# Reading a minibinder's interface with an acyl-CoA thioester hydrolase

The starting design is a 71-residue minibinder that lays its last strand alongside a strand of the target, an acyl-CoA thioester hydrolase from Aeromicrobium.

Target: MHTVARPTMDQIDALGTALSLVALPEFEDGNGHVNVGHYYRLHMEAGDAAFQRLGFDEEYRDRTGHSVFSVEHHIKFLDESLVGDELSVHLRLLGVSAKALHAQTILVNRSRGTVANTLEFLELHVDLTTRRTTAMPQHLVAPLEALRDEHAALPWGLPLAGPLGVR

Starting design: MSFDALIYLESLKLGEPLKKLRLSVEKDGVKQTRDVSLKGGKGEVTFTFKDVKITVEVSVNPAEIIFRFKF

Computed backbone of the complex, before any changes:
Amino acid sequence: MHTVARPTMDQIDALGTALSLVALPEFEDGNGHVNVGHYYRLHMEAGDAAFQRLGFDEEYRDRTGHSVFSVEHHIKFLDESLVGDELSVHLRLLGVSAKALHAQTILVNRSRGTVANTLEFLELHVDLTTRRTTAMPQHLVAPLEALRDEHAALPWGLPLAGPLGVR
Amino acid sequence: MSFDALIYLESLKLGEPLKKLRLSVEKDGVKQTRDVSLKGGKGEVTFTFKDVKITVEVSVNPAEIIFRFKF
Repeated sequence: MHTVARPTMDQIDALGTALSLVALPEFEDGNGHVNVGHYYRLHMEAGDAAFQRLGFDEEYRDRTGHSVFSVEHHIKFLDESLVGDELSVHLRLLGVSAKALHAQTILVNRSRGTVANTLEFLELHVDLTTRRTTAMPQHLVAPLEALRDEHAALPWGLPLAGPLGVR
Repeated sequence: MSFDALIYLESLKLGEPLKKLRLSVEKDGVKQTRDVSLKGGKGEVTFTFKDVKITVEVSVNPAEIIFRFKF
């Protein structure tokens, strides 16, 4: 119903940083602003980096034949960025089930002190041969549940789509 | 993010009215690029690979893009 006050840069930093960069000249859309496609790419890169650190890497895929598939992505644009702005992207793990992950990446404009855009996403754990969902092993789930709980304890949030979540 | 197919938004200019966007899917070293025509801010496109079809449903609002993936 009501929006919560936007989190501060220090509050967002509690998530850790998945990606840090300066907006490059090639990100420009002809108006000096960062092109929307580059925002989406940066979110994807950040999410990929974060989940690789959580064990969803090439070794895991090659050994098990399992990976995660995107189900739904919602990117919301909240503020503009200019070429030369310092940016960072952070991941908040929102939900974990045996077969699914629900998360939000948050793109922060450090130069302006704003949240520029967010990506909310739902991923399913899949056996690549059968293309059916399959349970994640407990050695991945337990750390994910701990991270989800750590992130849930933070006293701030950003808008979500509402119906998106794990089952 | 980590999956056997990587999805890219190749180009999009937000503005009224948005009529089209360009998506790519890269799978097993093969990249396919498709334009998605939008009617009322909505469209879809299907990428066909040897072992899977990936359908991406797109909804665009002034400050939001939604992608839904079907395999």

Binder Ala63, Ile65, Phe67 and Phe69 form backbone hydrogen bonds with target Phe77, Ile75, His73 and Val71, respectively. Nearer the binder's N-terminus, side chains rest against target Val36, Gly37 and Met44.

All structures and binding effects here are computed estimates that experiments would have to confirm. Each trial makes substitutions in the template, the best design so far, and is compared with it.

## Trial 1: I7L

Binder Ile7 grazes target Tyr40 and Met44. What does its isomer leucine do?

Prediction: The design ranks about the same, and the template stays. Leu7 packs against target Tyr40, without evident gain.

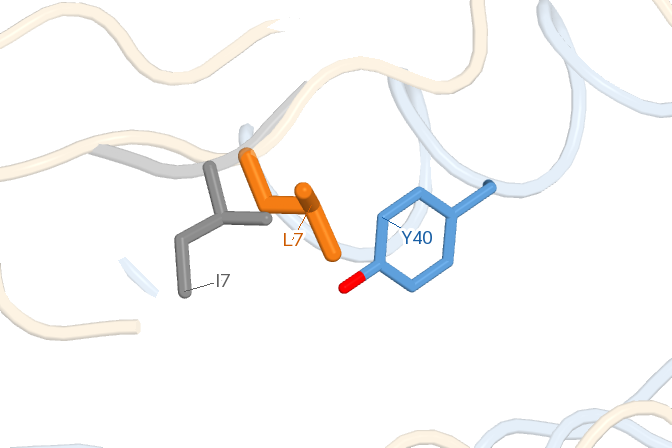
I7L beside target Tyr40, with the old side chain gray, the new one orange and target residues blue. Each close-up shows one of several predicted models, with close polar atoms joined by dashes; a bond that most other predictions lack is treated as absent in the text.

## Trial 2: F3M

Binder Phe3 rests on target Phe69. Can flexible methionine replace the ring?

Prediction: The substitution is tolerated, with no real change, and is not kept. Met3 makes no steady contact, while binder Ile7 settles against target Tyr40, possibly compensating.

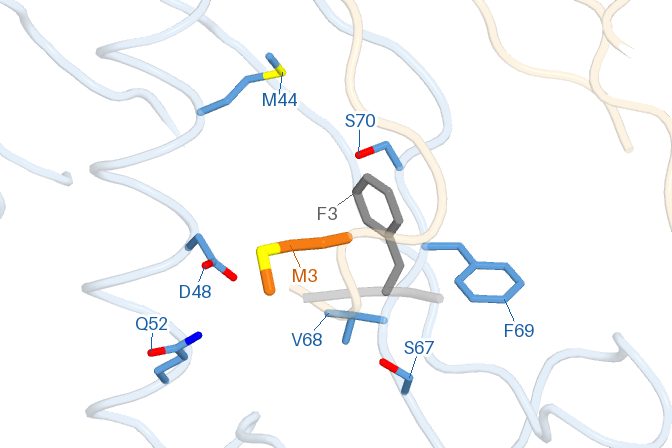
F3M near target Met44, Asp48 and Phe69.

## Trial 3: F69Q

Binder Phe69 packs against target Ser70, Val71 and His73, besides pairing with the Val71 backbone. How does polar glutamine fare?

Prediction: It ranks far worse, and no reliable binding arrangement emerges. The ring's broad nonpolar surface probably helps seat the strand.

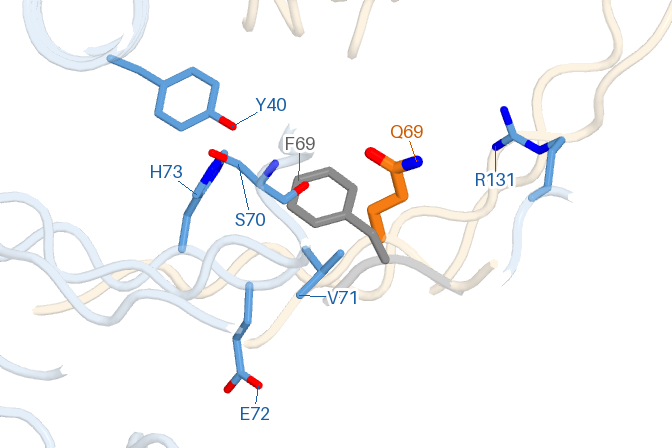
F69Q near target Ser70, Val71 and His73.

## Trial 4: F69I

Isoleucine is hydrophobic and favors strands. Can it take over binder Phe69's contacts with target Ser70, Val71 and His73?

Prediction: The variant underperforms in silico. Ile69 touches only target His73 and loses the backbone pairing, suggesting that shape matters alongside hydrophobicity.

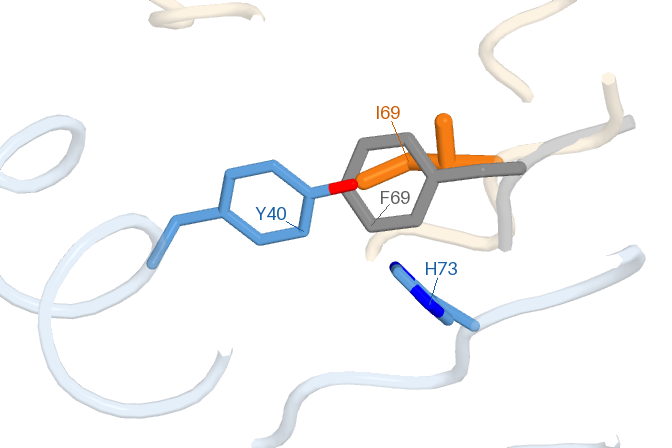
F69I near target Tyr40 and His73, with the old binder overlaid on the new pose.

## Trial 5: S2R, D4K, F69L, F71V

Binder Ser2 and Asp4 brush target Val68 and Ser67, respectively. Binder Phe69 covers target Ser70, Val71 and His73, and binder Phe71 meets target Phe69. What follows from adding positive charges and replacing both rings?

Prediction: The combination ranks far worse, with no dependable pose. Losing binder Phe69 is a plausible cause, but the four effects cannot be separated.

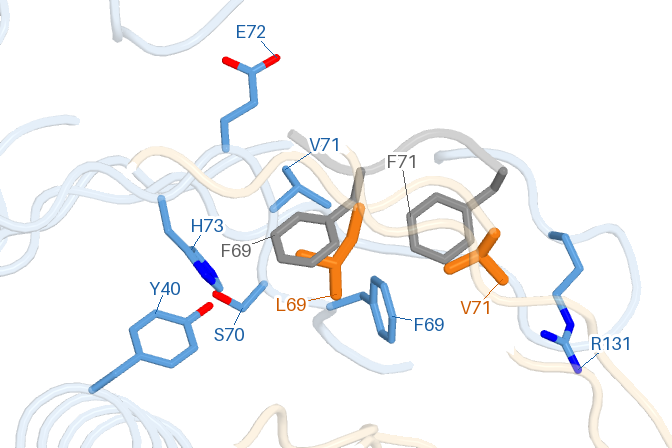
F69L and F71V near target Phe69, Val71 and His73.

## Trial 6: L14R

Binder Leu14 lies against target Val36 and Phe77. What happens with charged arginine?

Prediction: The ranking hardly moves, so Leu14 stays. Arg14 retains only target Val36, perhaps through its hydrocarbon stem, and binder Phe3 leaves target Phe69. Neither lost contact seems essential.

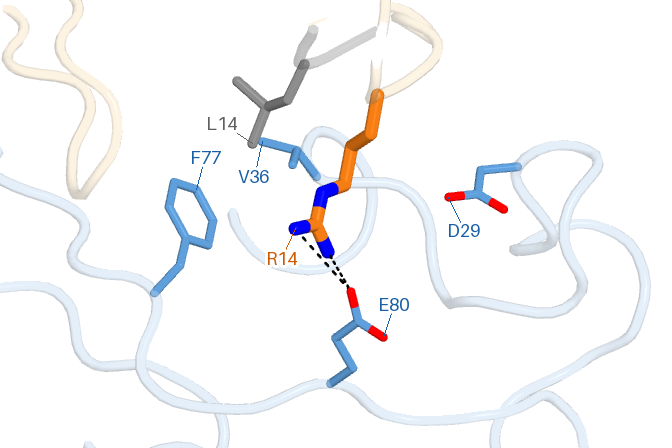
L14R near target Val36 and Phe77.

## Trial 7: F71Y

The binder's terminal Phe71 packs against target Phe69. Does adding a hydroxyl matter?

Prediction: The design ranks better and becomes the template. Tyr71 preserves the packing and hydrogen-bonds to the target's Ser70 backbone, probably securing the chain end. Binder Met1 also gains contact with target Leu119, and binder Ile7 with target Tyr40.

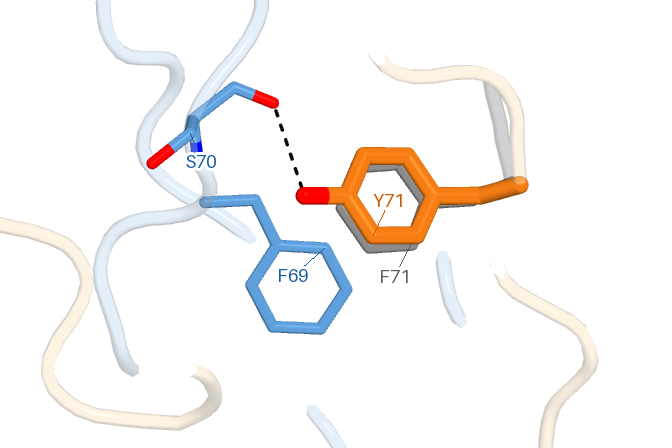
F71Y beside target Phe69 and Ser70.

## Trial 8: F67W

Binder Phe67 sits against target Tyr40 and His73, pairing with the latter's backbone. How does larger tryptophan compare?

Prediction: It is severely damaging. Trp67 keeps those contacts and adds target Ile75, but binder Met1 shifts from target Met44, Leu119 and Phe121 to Phe51 and Val68. The extra bulk may disturb the fit elsewhere.

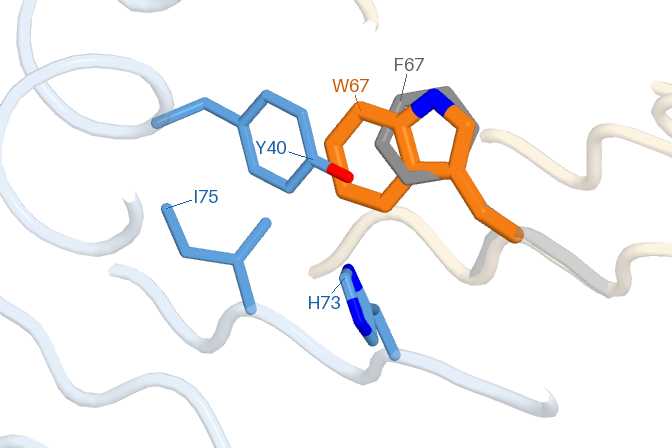
F67W among target Tyr40, His73 and Ile75.

## Trial 9: M1H, V52D, I65V, F69K

Binder Met1 contacts target Met44, Gly47, Leu119 and Phe121, and binder Val52 touches target Arg131. Binder Ile65 packs on target Ile75 and Phe77, and binder Phe69 on target Ser70, Val71 and His73. What do three polar replacements and a shorter valine bring?

Prediction: The variant ranks far worse and has no convincing pose. Reduced hydrophobic packing is a likely explanation, though no single substitution can be blamed.

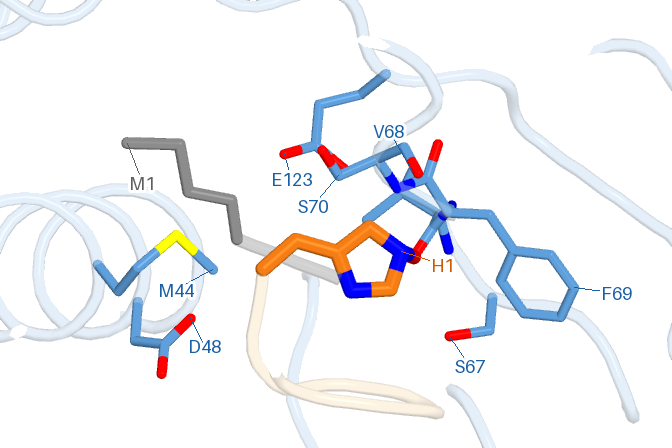
M1H near target Met44, Asp48 and Val68.

## Trial 10: S2N, D4E, I7L, A63T

Binder Ser2 skims target Asp48 and Val68. Binder Asp4 forms a salt bridge with target Arg61 and touches target Phe69 and Leu128. Binder Ile7 meets target Tyr40, and binder Ala63 pairs with the target's Phe77 backbone. How do these conservative substitutions add up?

Prediction: Together they outperform the template by a wide margin in silico, and all four carry forward. Binder Asn2 makes a backbone hydrogen bond with target Asp48. Binder Glu4 keeps aspartate's contacts, adding a hydrogen bond to target Ser67 and backbone pairing with target Val68. Leu7 and Thr63 retain their predecessors' contacts. Binder Leu6 now reaches target Met44, and binder Asp28 bridges to target Arg61. A better-anchored N-terminus may explain the gain, but the credit belongs to the group.

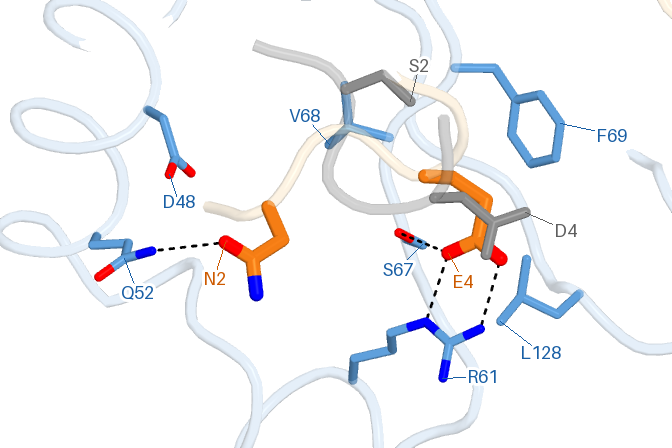
D4E and S2N near target Asp48, Arg61, Ser67 and Val68.

## Trial 11: F3M

In this template, binder Phe3 packs against target Met44, Asp48 and Glu123. How does methionine fare here?

Prediction: This time it ranks worse. Met3 makes only glancing contacts, and binder Glu4 trades target Arg61 and Ser67 for a salt bridge with target Arg131. The ring apparently matters more in its new setting than in trial 2.

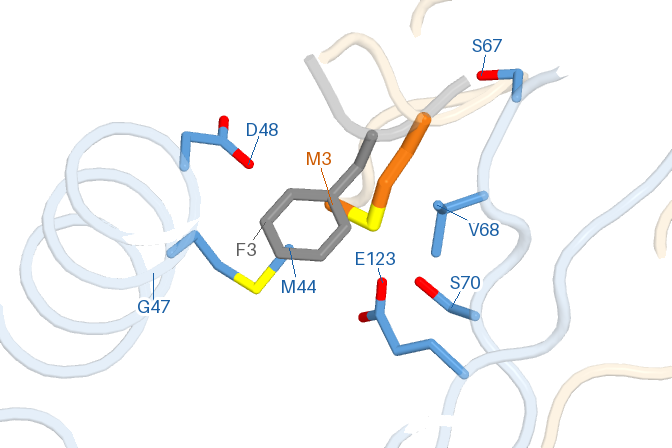
F3M near target Met44, Asp48 and Glu123.

## Trial 12: M1F, L14F, E64K, R68Q

Binder Met1 now bonds through its backbone to target Asp48 and Phe56 and packs on target Phe51 and Val68. Binder Leu14 touches target Val36 and Phe77. Binder Glu64 and Arg68 form salt bridges with target Lys76 and Glu72, respectively. What comes of adding two rings and altering both charges?

Prediction: The design underperforms badly, without a credible pose. Losing both salt bridges may contribute, as may crowding by the rings.

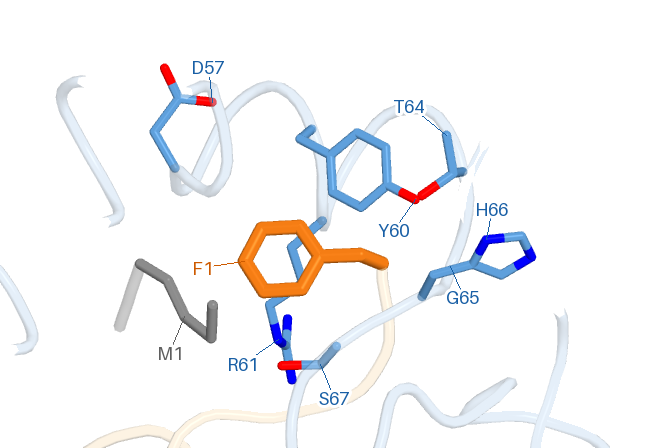
M1F near target Tyr60, Arg61 and Ser67, overlaid on the template's pose.

## Trial 13: N2D, A5Q, E64R, Y71K

Binder Asn2 bonds to target Asp48, while binder Ala5 has no steady partner. Binder Glu64 pairs with target Lys76, and binder Tyr71 engages target Phe69 and Ser70. What effect does redistributing charge have?

Prediction: The set is very damaging, leaving the pose uncertain. Possible causes include like charges facing target Asp48 and Lys76, and the missing tyrosine.

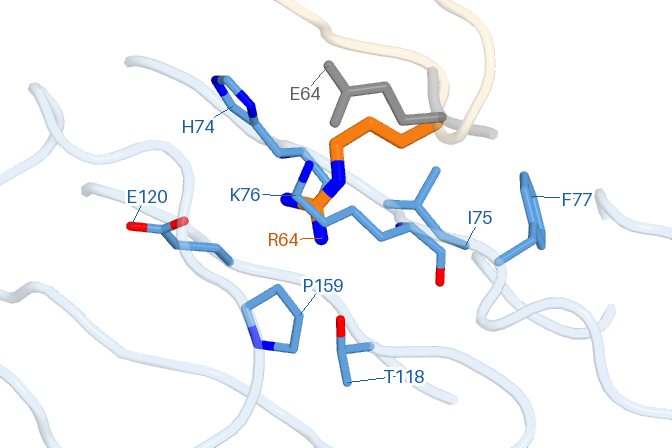
E64R near target His74 and Lys76, overlaid on the template's pose.

## Trial 14: A5L, L12N, E64Y, F69V

Binder Ala5 lacks a steady contact, and binder Leu12 just reaches target Val36. Binder Glu64 bridges to target Lys76, and binder Phe69 lies over target Ser70, Val71 and His73. How does the interface respond?

Prediction: It ranks far worse, and no trustworthy pose appears. The result fits other replacements of binder Phe69, although the accompanying substitutions may contribute.

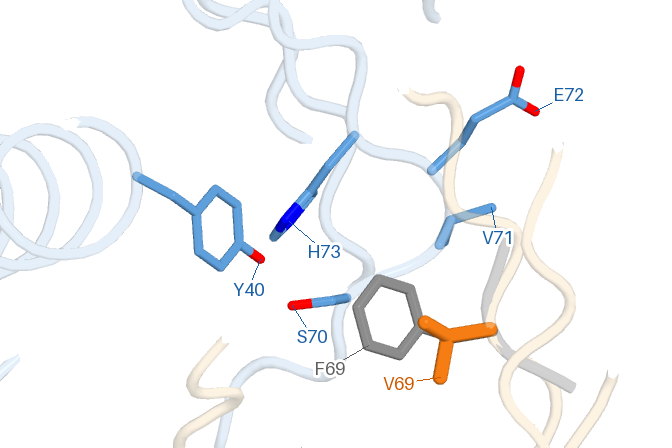
F69V near target Ser70, Val71 and His73, overlaid on the template's pose.

## Trial 15: L12A

Binder Leu12 has only slight contact with target Val36. What does shortening it do?

Prediction: Alanine is tolerated, ranking about level, and the template stands. Ala12 brushes target Asn35 and Val36, so this position seems peripheral.

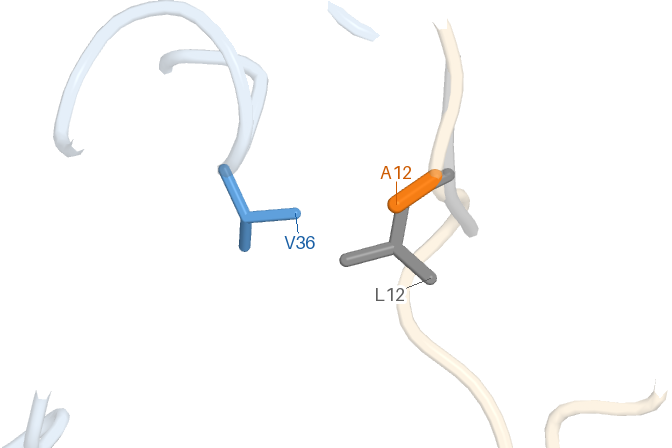
L12A beside target Val36.

## Trial 16: E4P

Binder Glu4 engages target Arg61, Ser67, Val68, Phe69 and Leu128. Does rigid proline suit this loop?

Prediction: The variant ranks worse. Pro4 keeps only target Phe69, while binder Leu6 loses target Met44 and binder Asp28 loses target Arg61. Proline lacks both a charge and a backbone NH, which probably undoes the polar network.

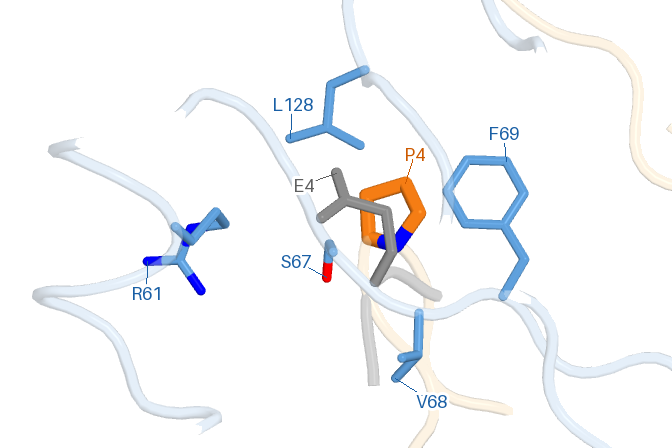
E4P near target Arg61, Ser67, Val68 and Phe69.

## Trial 17: F69N

Binder Phe69 still packs against target Ser70, Val71 and His73. What does small, polar asparagine do in this template?

Prediction: It ranks far worse. Asn69 keeps the backbone pairing with target Val71 but none of the packing, and binder Glu4 loses target Arg61 and Ser67. Strand pairing alone appears insufficient here.

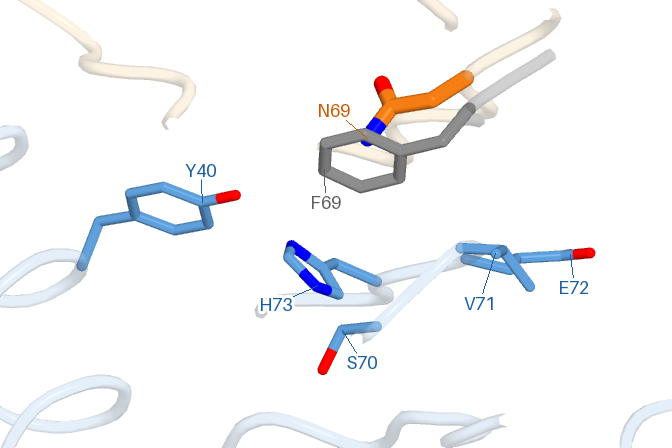
F69N near target Ser70, Val71 and His73.

## What this target wants from a binder

The best design comes from trial 10 and carries S2N, D4E, I7L, A63T and F71Y. It ranks far better than the start, with a confidently predicted interface.

Final design: MNFEALLYLESLKLGEPLKKLRLSVEKDGVKQTRDVSLKGGKGEVTFTFKDVKITVEVSVNPTEIIFRFKY

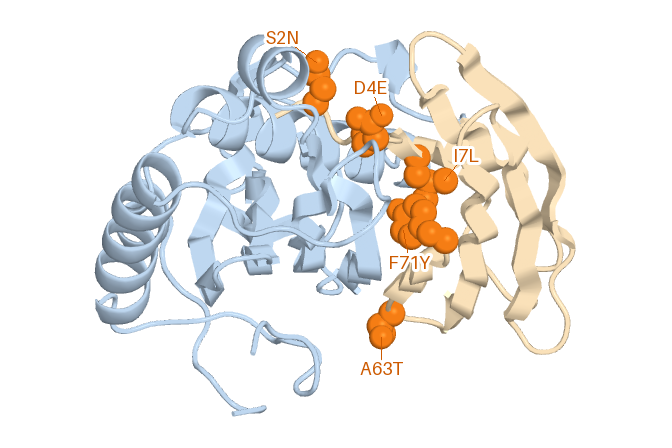
The final complex, with the target pale blue, the binder pale orange and substituted side chains as orange spheres.

The predictions favor a binder strand paired along target Val71 to Phe77, with phenylalanine at binder positions 67 and 69 and tyrosine at 71. The best design also retains hydrophobic Ile65 and charged Glu64 and Arg68, opposite target Lys76 and Glu72, though these were never changed alone.

At the binder's N-terminus, the predictions favor Phe3 against target Met44 and Glu4 reaching target Arg61 and Ser67, with Asn2 bonded to target Asp48. Binder positions 7, 12 and 14 accept the individual substitutions tried.

The models argue against smaller or polar residues at binder position 69, tryptophan at 67, proline at 4, and methionine at 3 once that ring is seated. Less directly, they caution against placing like charges opposite the target's charged residues.